# Substitutions in a nanobody against an archaeal DUF504 protein

The nanobody studied here covers a helix, a strand and the nearby loops of a DUF504 domain-containing protein from Archaea. This surface mixes exposed hydrophobic side chains, charged residues and accessible backbone.

Target sequence: MAELKGKSVRSVINRVLWDHSMSPEDFKAVYADRFEGSCKEFSLADVERIEGSFIILKSGTLIPLHRIRKIYDAKTGETMISR

Starting nanobody: QVQLVESGGGLVQAGDSLRLSCAASGRTSSLQTVAWFRQAPGKEREFVAAILLSEGLTYYADSVRGRFTISKDNAKNTVNLRMNSLKSEDTAIYYCAASSLIISKGYLRPKFFQYWGQGTQVTVSS

In silico complex, binder last:
Amino acid sequence: MAELKGKSVRSVINRVLWDHSMSPEDFKAVYADRFEGSCKEFSLADVERIEGSFIILKSGTLIPLHRIRKIYDAKTGETMISR
Amino acid sequence: QVQLVESGGGLVQAGDSLRLSCAASGRTSSLQTVAWFRQAPGKEREFVAAILLSEGLTYYADSVRGRFTISKDNAKNTVNLRMNSLKSEDTAIYYCAASSLIISKGYLRPKFFQYWGQGTQVTVSS
């Protein structure tokens, strides 16, 4: 995997969403859930678009970019970016 | 508001190359995605190519990948579509479109684009 260190959460997501060689279903994002006090997870395959600082999932769920803690390749276990 | 103006269309022969340009003016700083769509007579507008402006990432419809190249020219504030190895099935009105959204590659559809040019005709004869 090409090294993504030094990149922002936004640029890692953009790369996964747009790169022909990457399959979004292989990647997961972990975010802080304010109401539960714990972390939640979604597949990058569920991302429809990003509007401003919000990730919009195809379910309609809005996730602020600043709540993303980690993005990893679920196929290999490799971390792409972490807080 | 944003205004988009396409240019570079025309009549060419199969196998020829053509370069389309999309000039953007107005409040362009909020734009994230620029795409080309095309519409042949009696058909729906279909996706051709897109570029994510902030990072220069590109994506293409399968029917044009390897033949068409989308690029940006920041100095001229334009997005260009170089079309090589043109075929008769490429005949269409080509539209430039822009969006404030970063759109996932599976969702590059007209409804996500707020700004549209008037279109430029490309005709490929045998």
């Amino acid at each position: 995997m090409a090294e993504l260190k030094g990149k922002s959460v936004r640029s890692v997501i953009n790369r996964v969403l747009w790169d022909h060689s990457m399959s979004p279903e292989d990647f997961k994002a972990v975010y802080a859930d304010r109401f539960e006090g714990s972390c939640k997870e979604f597949s990058l395959a569920d991302v429809e678009r990003i509007e401003g600082s919000f990730i919009i999932l195809k379910s309609g769920t809005l996730i602020p970019l600043h709540r993303i803690r980690k993005i990893y390749d679920a196929k290999t276990g490799e971390t792409m970016i972490s807080r | 508001q944003v205004q988009l103006v396409e240019s570079g269309g025309g009549l060419v022969q199969a196998g020829d190359s053509l370069r389309l340009s999309c000039a953007a003016s107005g409040r362009t700083s909020s734009l994230q995605t620029v795409a080309w769509f095309r519409q042949a007579p009696g058909k729906e507008r279909e996706f051709v190519a897109a570029i994510l402006l902030s990072e220069g990432l590109t994506y293409y419809a399968d029917s044009v990948r390897g033949r068409f190249t989308i690029s940006k020219d920041n100095a001229k504030n334009t997005v260009n579509l170089r079309m090589n190895s043109l075929k008769s099935e490429d005949t269409a009105i080509y539209y430039c479109a822009a969006s404030s959204l970063i759109i996932s590659k599976g969702y590059l559809r007209p409804k996500f684009f707020q700004y549209w040019g008037q279109g430029t005709q490309v005709t490929v004869s045998s």

Residues are numbered sequentially along each chain, not by an antibody scheme. The binder's CDR2 lies against the target helix bearing N14 and W18, while CDR3 reaches from that helix to the target strand E48–E51.

Every structure below, and every gain, loss or lack of change, is estimated by computation rather than measured. Each round makes substitutions in the binder and compares the result with the reference, the best design up to that point.

## Round 1: T33V/K105R

T33 in CDR1 touches target W18. K105 in CDR3 lies against target L17, W18 and P24 and hydrogen-bonds to the backbone of L17, D19 and M22.

The pair is predicted to be harmless, and the reference stays. V33 still touches W18. R105 loses W18 and the L17 bond but keeps the D19 and M22 bonds, suggesting that either long, basic side chain can serve this loop.

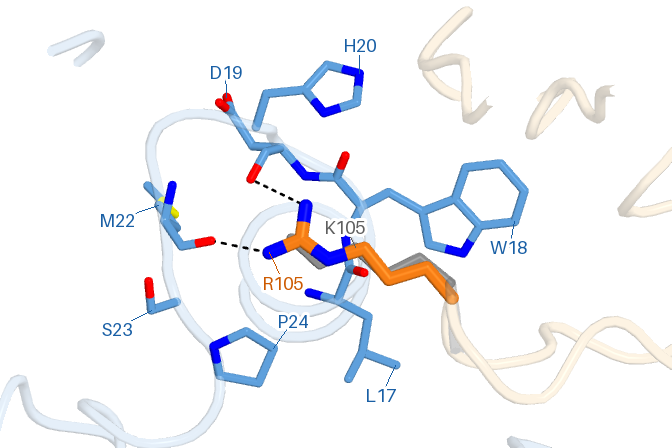
K105R near target L17, W18, D19, M22 and P24, with the old side chain gray, the new one orange and target residues blue. In every panel, a dashed line is a polar contact in that particular model; only those that persist from model to model count as bonds in the text.

## Round 2: L52Y/I103H

L52 in CDR2 rests against target N14 and W18, and I103 in CDR3 hydrogen-bonds to W18 through its backbone.

Predicted affinity falls sharply, and the pair is dropped. The complex cannot be modelled reliably. Rings replacing aliphatic side chains may crowd the target helix, but either substitution could be responsible.

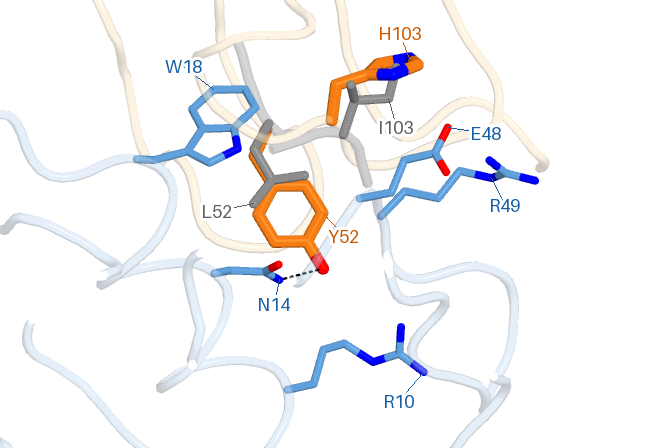
L52Y/I103H with target N14, W18, E48 and R49.

## Round 3: T58V/F112N

T58 in CDR2 only grazes target W18 and H20, while F112 in CDR3 covers target E48 and R49.

Predicted affinity decreases, so the reference stands. V58 remains peripheral, N112 hardly reaches E48, and binder S104 loses its side-chain bond to the E48 backbone. Asparagine is probably too short to cover these long target side chains.

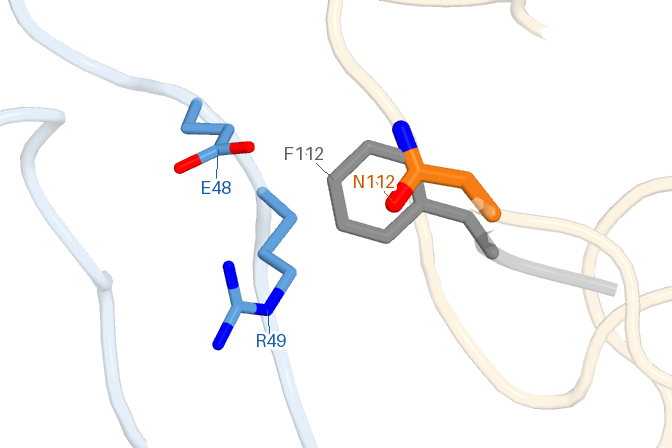
F112N beside target E48 and R49.

## Round 4: Y59I/S104A

Y59 in CDR2 contacts target W18 and H20. S104 in CDR3 touches target L17 and E48, bonds through its hydroxyl to the backbone of V47 and E48, and shares a backbone hydrogen bond with E48.

Predicted affinity rises, and this design becomes the reference. I59 keeps W18 but leaves H20, as does binder R65. A104 gives up the hydroxyl's bonds and retains the rest. Nonpolar side chains may suit W18 and L17, and removing a hydroxyl can reduce the cost of shedding water, though the contacts alone do not explain the gain.

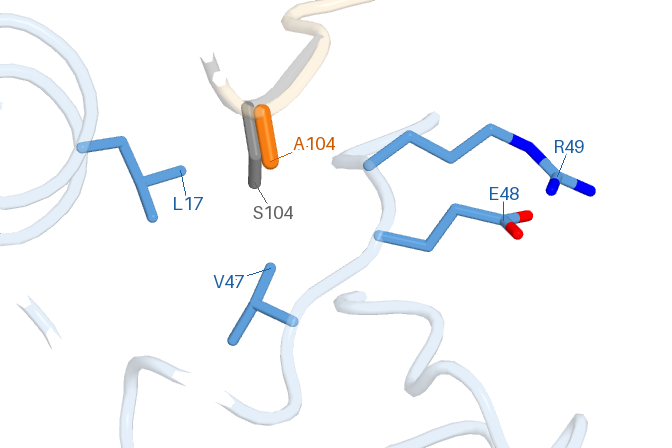
S104A with target L17, V47, E48 and R49.

## Round 5: A50V/L57V

In CDR2, A50 touches target W18, and L57 lies across target R15 and W18.

These substitutions are predicted to diminish binding greatly and are discarded. No dependable binding mode emerges. Valine adds bulk at 50 and shortens the reach at 57, either of which could spoil the fit around the tryptophan.

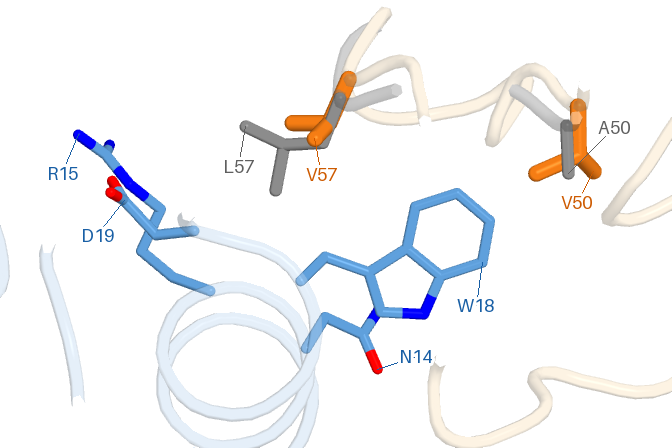
A50V/L57V near target N14, R15, W18 and D19.

## Round 6: I59Y/Y107G

I59 contacts target W18, and Y107 in CDR3 leans on target E48 and K58.

The combination is predicted to be harmful, leaving the reference unchanged. Y59 regains H20, and binder K105 adds contacts with L17, W18 and D19, but G107 has no lasting hold on the target. Losing that side chain may outweigh the additions, or the return to tyrosine may undo part of the earlier gain.

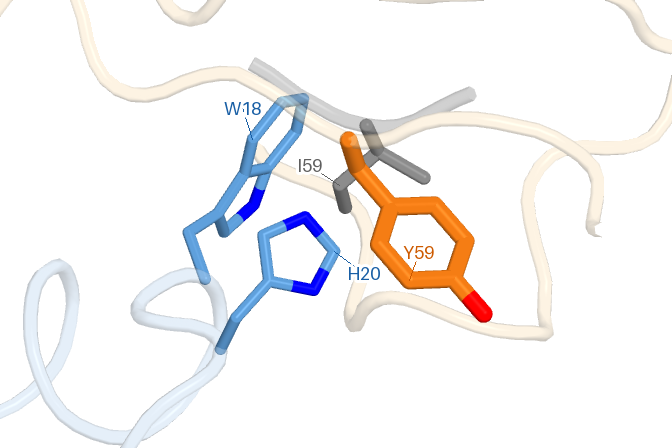
I59Y beside target W18 and H20.

## Round 7: A50P/L57T

Both A50 and L57 border target W18, with L57 also reaching R15.

Predicted affinity drops steeply, and neither substitution is kept. The binder's placement is too uncertain to interpret. Proline may distort the binder strand at 50, while threonine, like valine, lacks leucine's reach.

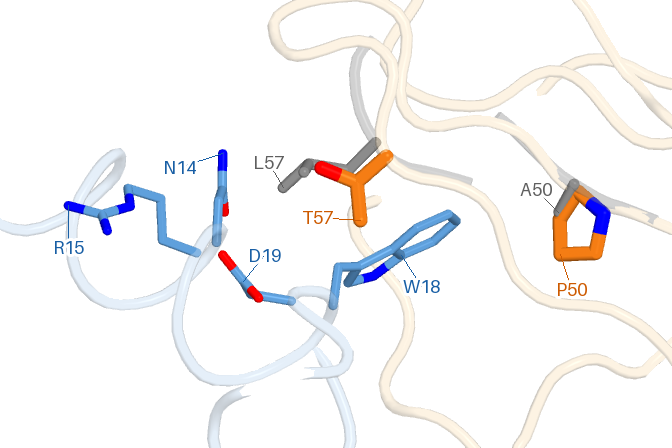
A50P/L57T near target N14, R15, W18 and D19.

## Round 8: E55Y/I102T

E55 in CDR2 touches target S11 and N14 and hydrogen-bonds to N14. I102 in CDR3 contacts target R10, N14 and I50, pairing with the I50 backbone.

A large decrease in predicted affinity rules this pair out. Y55 trades the N14 bond for one to the S11 backbone. T102 bonds to N14 and keeps the I50 pairing, but loses R10. The new hydrogen bonds may not repay the loss of isoleucine's hydrophobic surface or glutamate's charge.

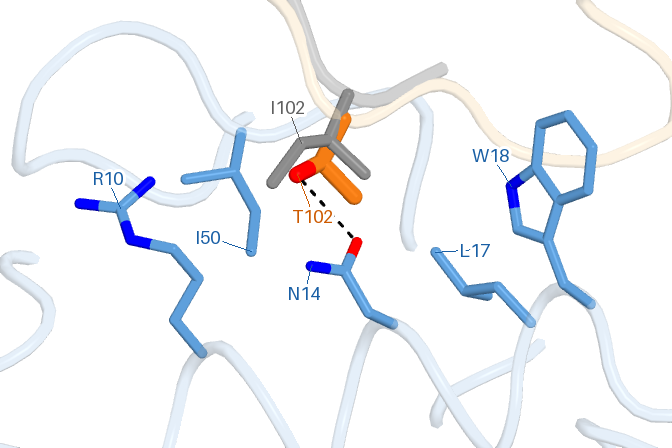
I102T among target R10, N14, L17, W18 and I50.

## Round 9: A50V/I51Y

A50 sits against target W18, which its CDR2 neighbor I51 only brushes.

The pair is predicted to be very harmful and is set aside. V50 still touches W18 and Y51 stays marginal, while binder I102 loses its packing against target I50. Added bulk may shift the binding loops, although these small contact changes hardly account for such a loss.

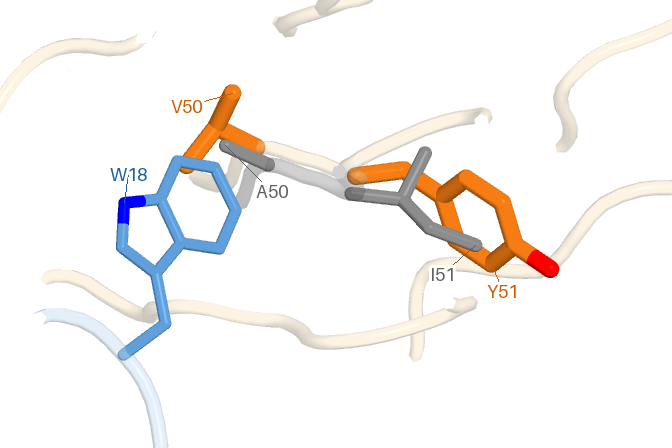
A50V/I51Y beside target W18.

## Round 10: I59Y/A104Y

I59 touches target W18. A104 sits between target L17 and E48, hydrogen-bonded to the E48 backbone.

Predicted affinity falls a long way, and the reference holds. There is no trustworthy model of the complex. Since Y59 is accommodated in earlier designs, the likelier cause is a ring too large for the space at 104.

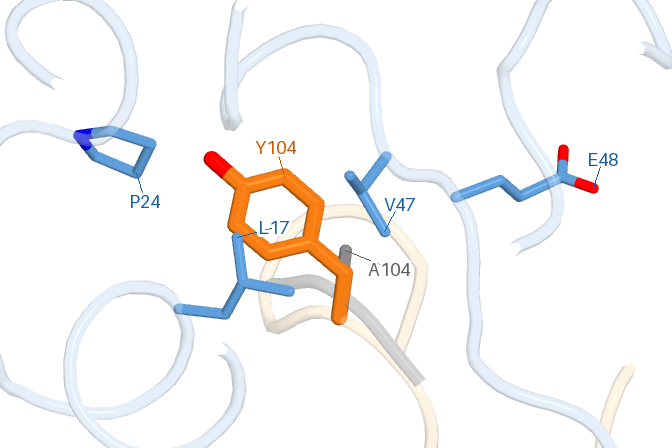
A104Y with target L17, P24, V47 and E48.

## Round 11: L101R/Y107T

L101 in CDR3 spans target R49 and E51, and Y107 contacts target E48 and K58.

The changes are predicted to diminish binding strongly and are not retained. R101 forms a salt bridge with E51 but brings positive charge close to R49, so repulsion may offset the attraction. The shorter T107 touches E48 and bonds to its backbone, but no longer reaches K58.

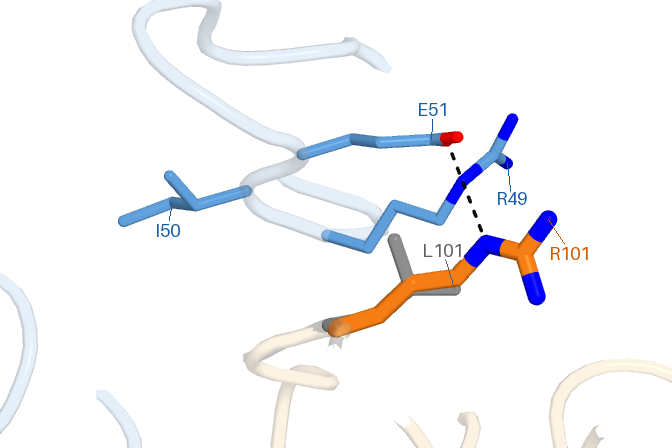
L101R over target R49, I50 and E51.

## Round 12: E55H/L101K

E55 touches target S11 and hydrogen-bonds to N14, while L101 lies over target R49 and E51.

Predicted affinity decreases markedly, so the reference remains. The model gives no reliable arrangement of the chains. Lysine would again put positive charge near R49, and histidine removes an acid from beside a helix carrying R10 and R15. Either could contribute.

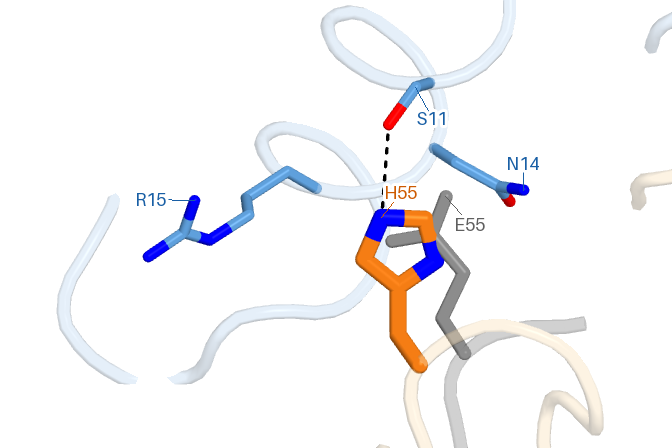
E55H beside target S11, N14 and R15.

## Round 13: T58Q/L101A

In the current reference, T58 hydrogen-bonds through its backbone to target H20, and L101 contacts target R49 and E51.

This pair is predicted to boost binding and becomes the new reference. Q58 loses the H20 bond and only skims W18. A101 keeps R49, binder F112 loses it, and binder S100 gains a hydrogen bond to E51. A small, neutral residue at 101 may give the serine access to E51, though the two substitutions cannot be credited separately.

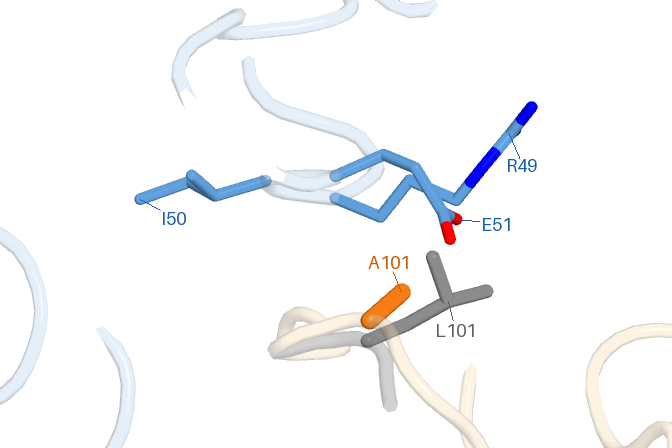
L101A over target R49, I50 and E51.

## Round 14: L52Y/Y107V

L52 contacts target N14 and W18, and Y107 now rests only on target E48.

Predicted affinity falls heavily, and the pair is rejected. Y52 keeps both contacts and adds a hydrogen bond to N14, but binder E55 loses its packing there. V107 still touches E48. With both L52Y designs faring poorly, crowding at the helix is plausible, although valine may share the blame.

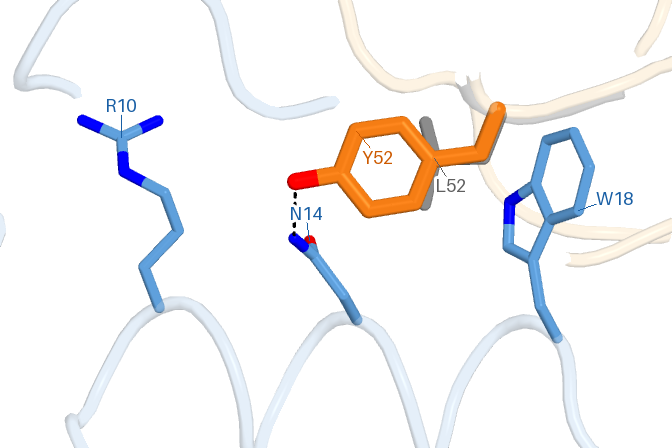
L52Y near target R10, N14 and W18.

## Round 15: I59L/I102P

I59 touches target W18. I102 contacts target R10, N14 and I50 and shares a backbone hydrogen bond with I50.

The substitutions are predicted to be severely harmful and go no further. The bound arrangement is unresolved. Proline has no backbone NH and restricts the chain's shape, so it may disrupt the pairing with I50.

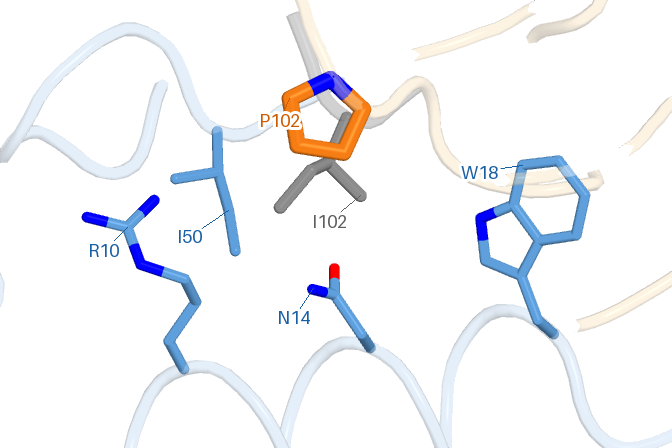
I102P among target R10, N14, W18 and I50.

## Round 16: A104P/Y107Q

A104 touches target L17 and E48 and bonds to the E48 backbone. Y107 also lies against E48.

Predicted affinity increases, making this design the reference. P104 loses the backbone bond but adds contact with V47, and Q107 hydrogen-bonds to the V47 backbone and to K58. Binder K105 gains contacts with L17 and W18, while I102 loses R10 and N14. Proline may stiffen the loop while fitting a small hydrophobic patch, and glutamine offers a polar reach that glycine, threonine and valine lack.

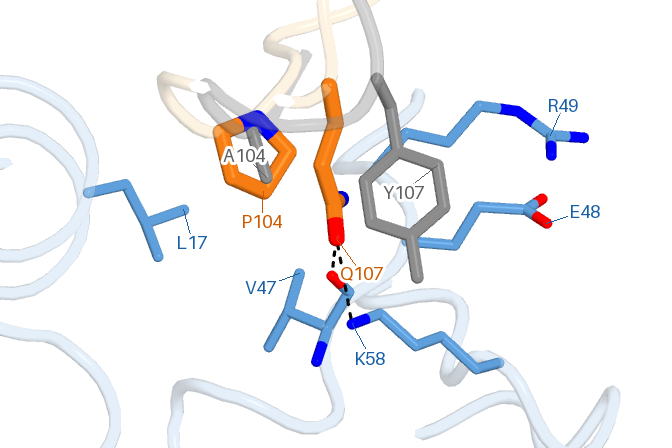
A104P/Y107Q with target L17, V47, E48, R49 and K58.

## Round 17: I51S/I102L

I51 makes only glancing contact with target W18. I102 sits against target I50 and pairs with its backbone.

Predicted affinity falls, and the reference is kept. S51 stays marginal. L102 retains the backbone bond but shifts its side chain from I50 toward N14, L17 and W18, while binder L57 loses N14 and F112 loses R49. Isoleucine's shape may suit the strand better, or serine may weaken the support beneath CDR2.

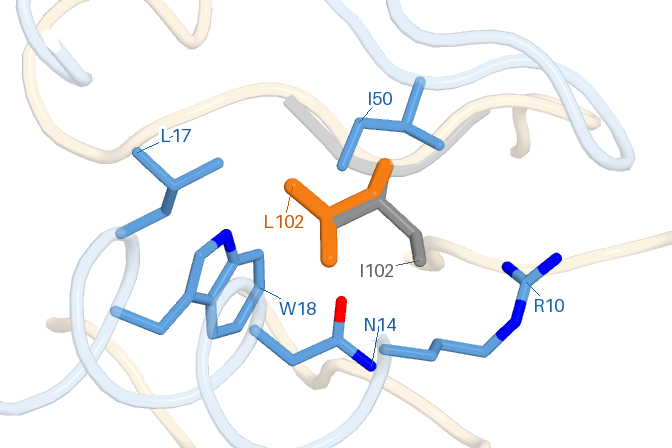
I102L among target R10, N14, L17, W18 and I50.

## Round 18: E55D/F112R

E55 touches target S11 and N14, hydrogen-bonding to the latter. F112 covers target E48 and R49.

Predicted affinity is essentially unchanged, so the reference stays. D55 keeps the N14 bond but loses S11. R112 forms a salt bridge with E48 and bonds to its backbone, while binder Q107 loses its bonds to V47 and K58. These gains and losses may roughly cancel.

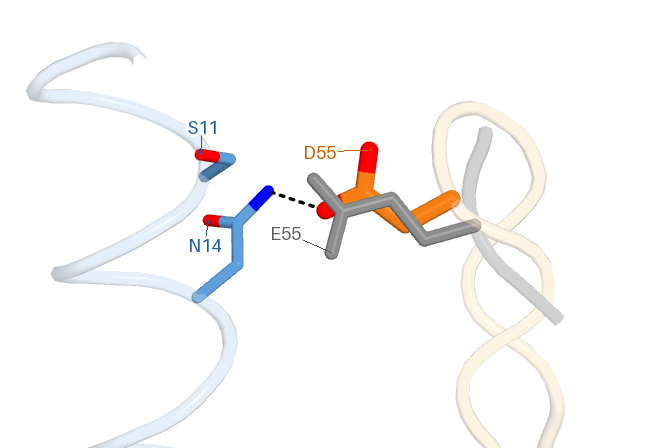
E55D beside target S11 and N14.

## The resulting design

The best design comes from round 16 and carries T58Q/Y59I/L101A/S104P/Y107Q. Its interface is modelled with confidence, and its predicted affinity is far above that of the starting nanobody.

Final sequence: QVQLVESGGGLVQAGDSLRLSCAASGRTSSLQTVAWFRQAPGKEREFVAAILLSEGLQIYADSVRGRFTISKDNAKNTVNLRMNSLKSEDTAIYYCAASSAIIPKGQLRPKFFQYWGQGTQVTVSS

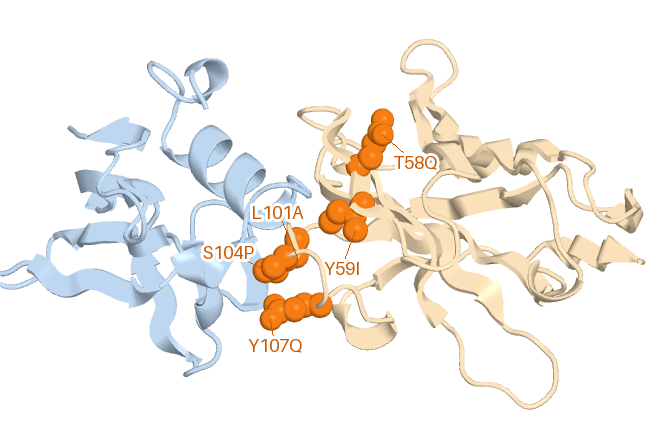
The final complex, with the target pale blue, the binder pale orange and side chains that differ from the start as orange spheres.

## What this target wants from a binder

Because substitutions come in pairs, preferences at single positions remain inferences. Around target W18, the predictions favor a close, largely aliphatic surround: small A50 with L52, L57 and I59, backed by I51. Threonine or valine appears acceptable at binder position 33. Target N14 seems best served by an acid at 55, and the backbone of target D19 and M22 by lysine or arginine at 105.

Along the target strand, the predictions favor I102 paired with target I50, a small neutral residue at 101 that leaves S100 access to target E51, and a compact nonpolar residue at 104. Glutamine at 107 can reach target V47 and K58, and a large side chain at 112 can engage target E48.

They disfavor added bulk at binder positions 50, 52 and 104, aromatic rings at 55, positive charge at 101, proline at 102 and short side chains at 57, 107 and 112. A new hydrogen bond or salt bridge is not enough by itself to raise predicted affinity, and fit around the target's tryptophan and strand appears to matter more.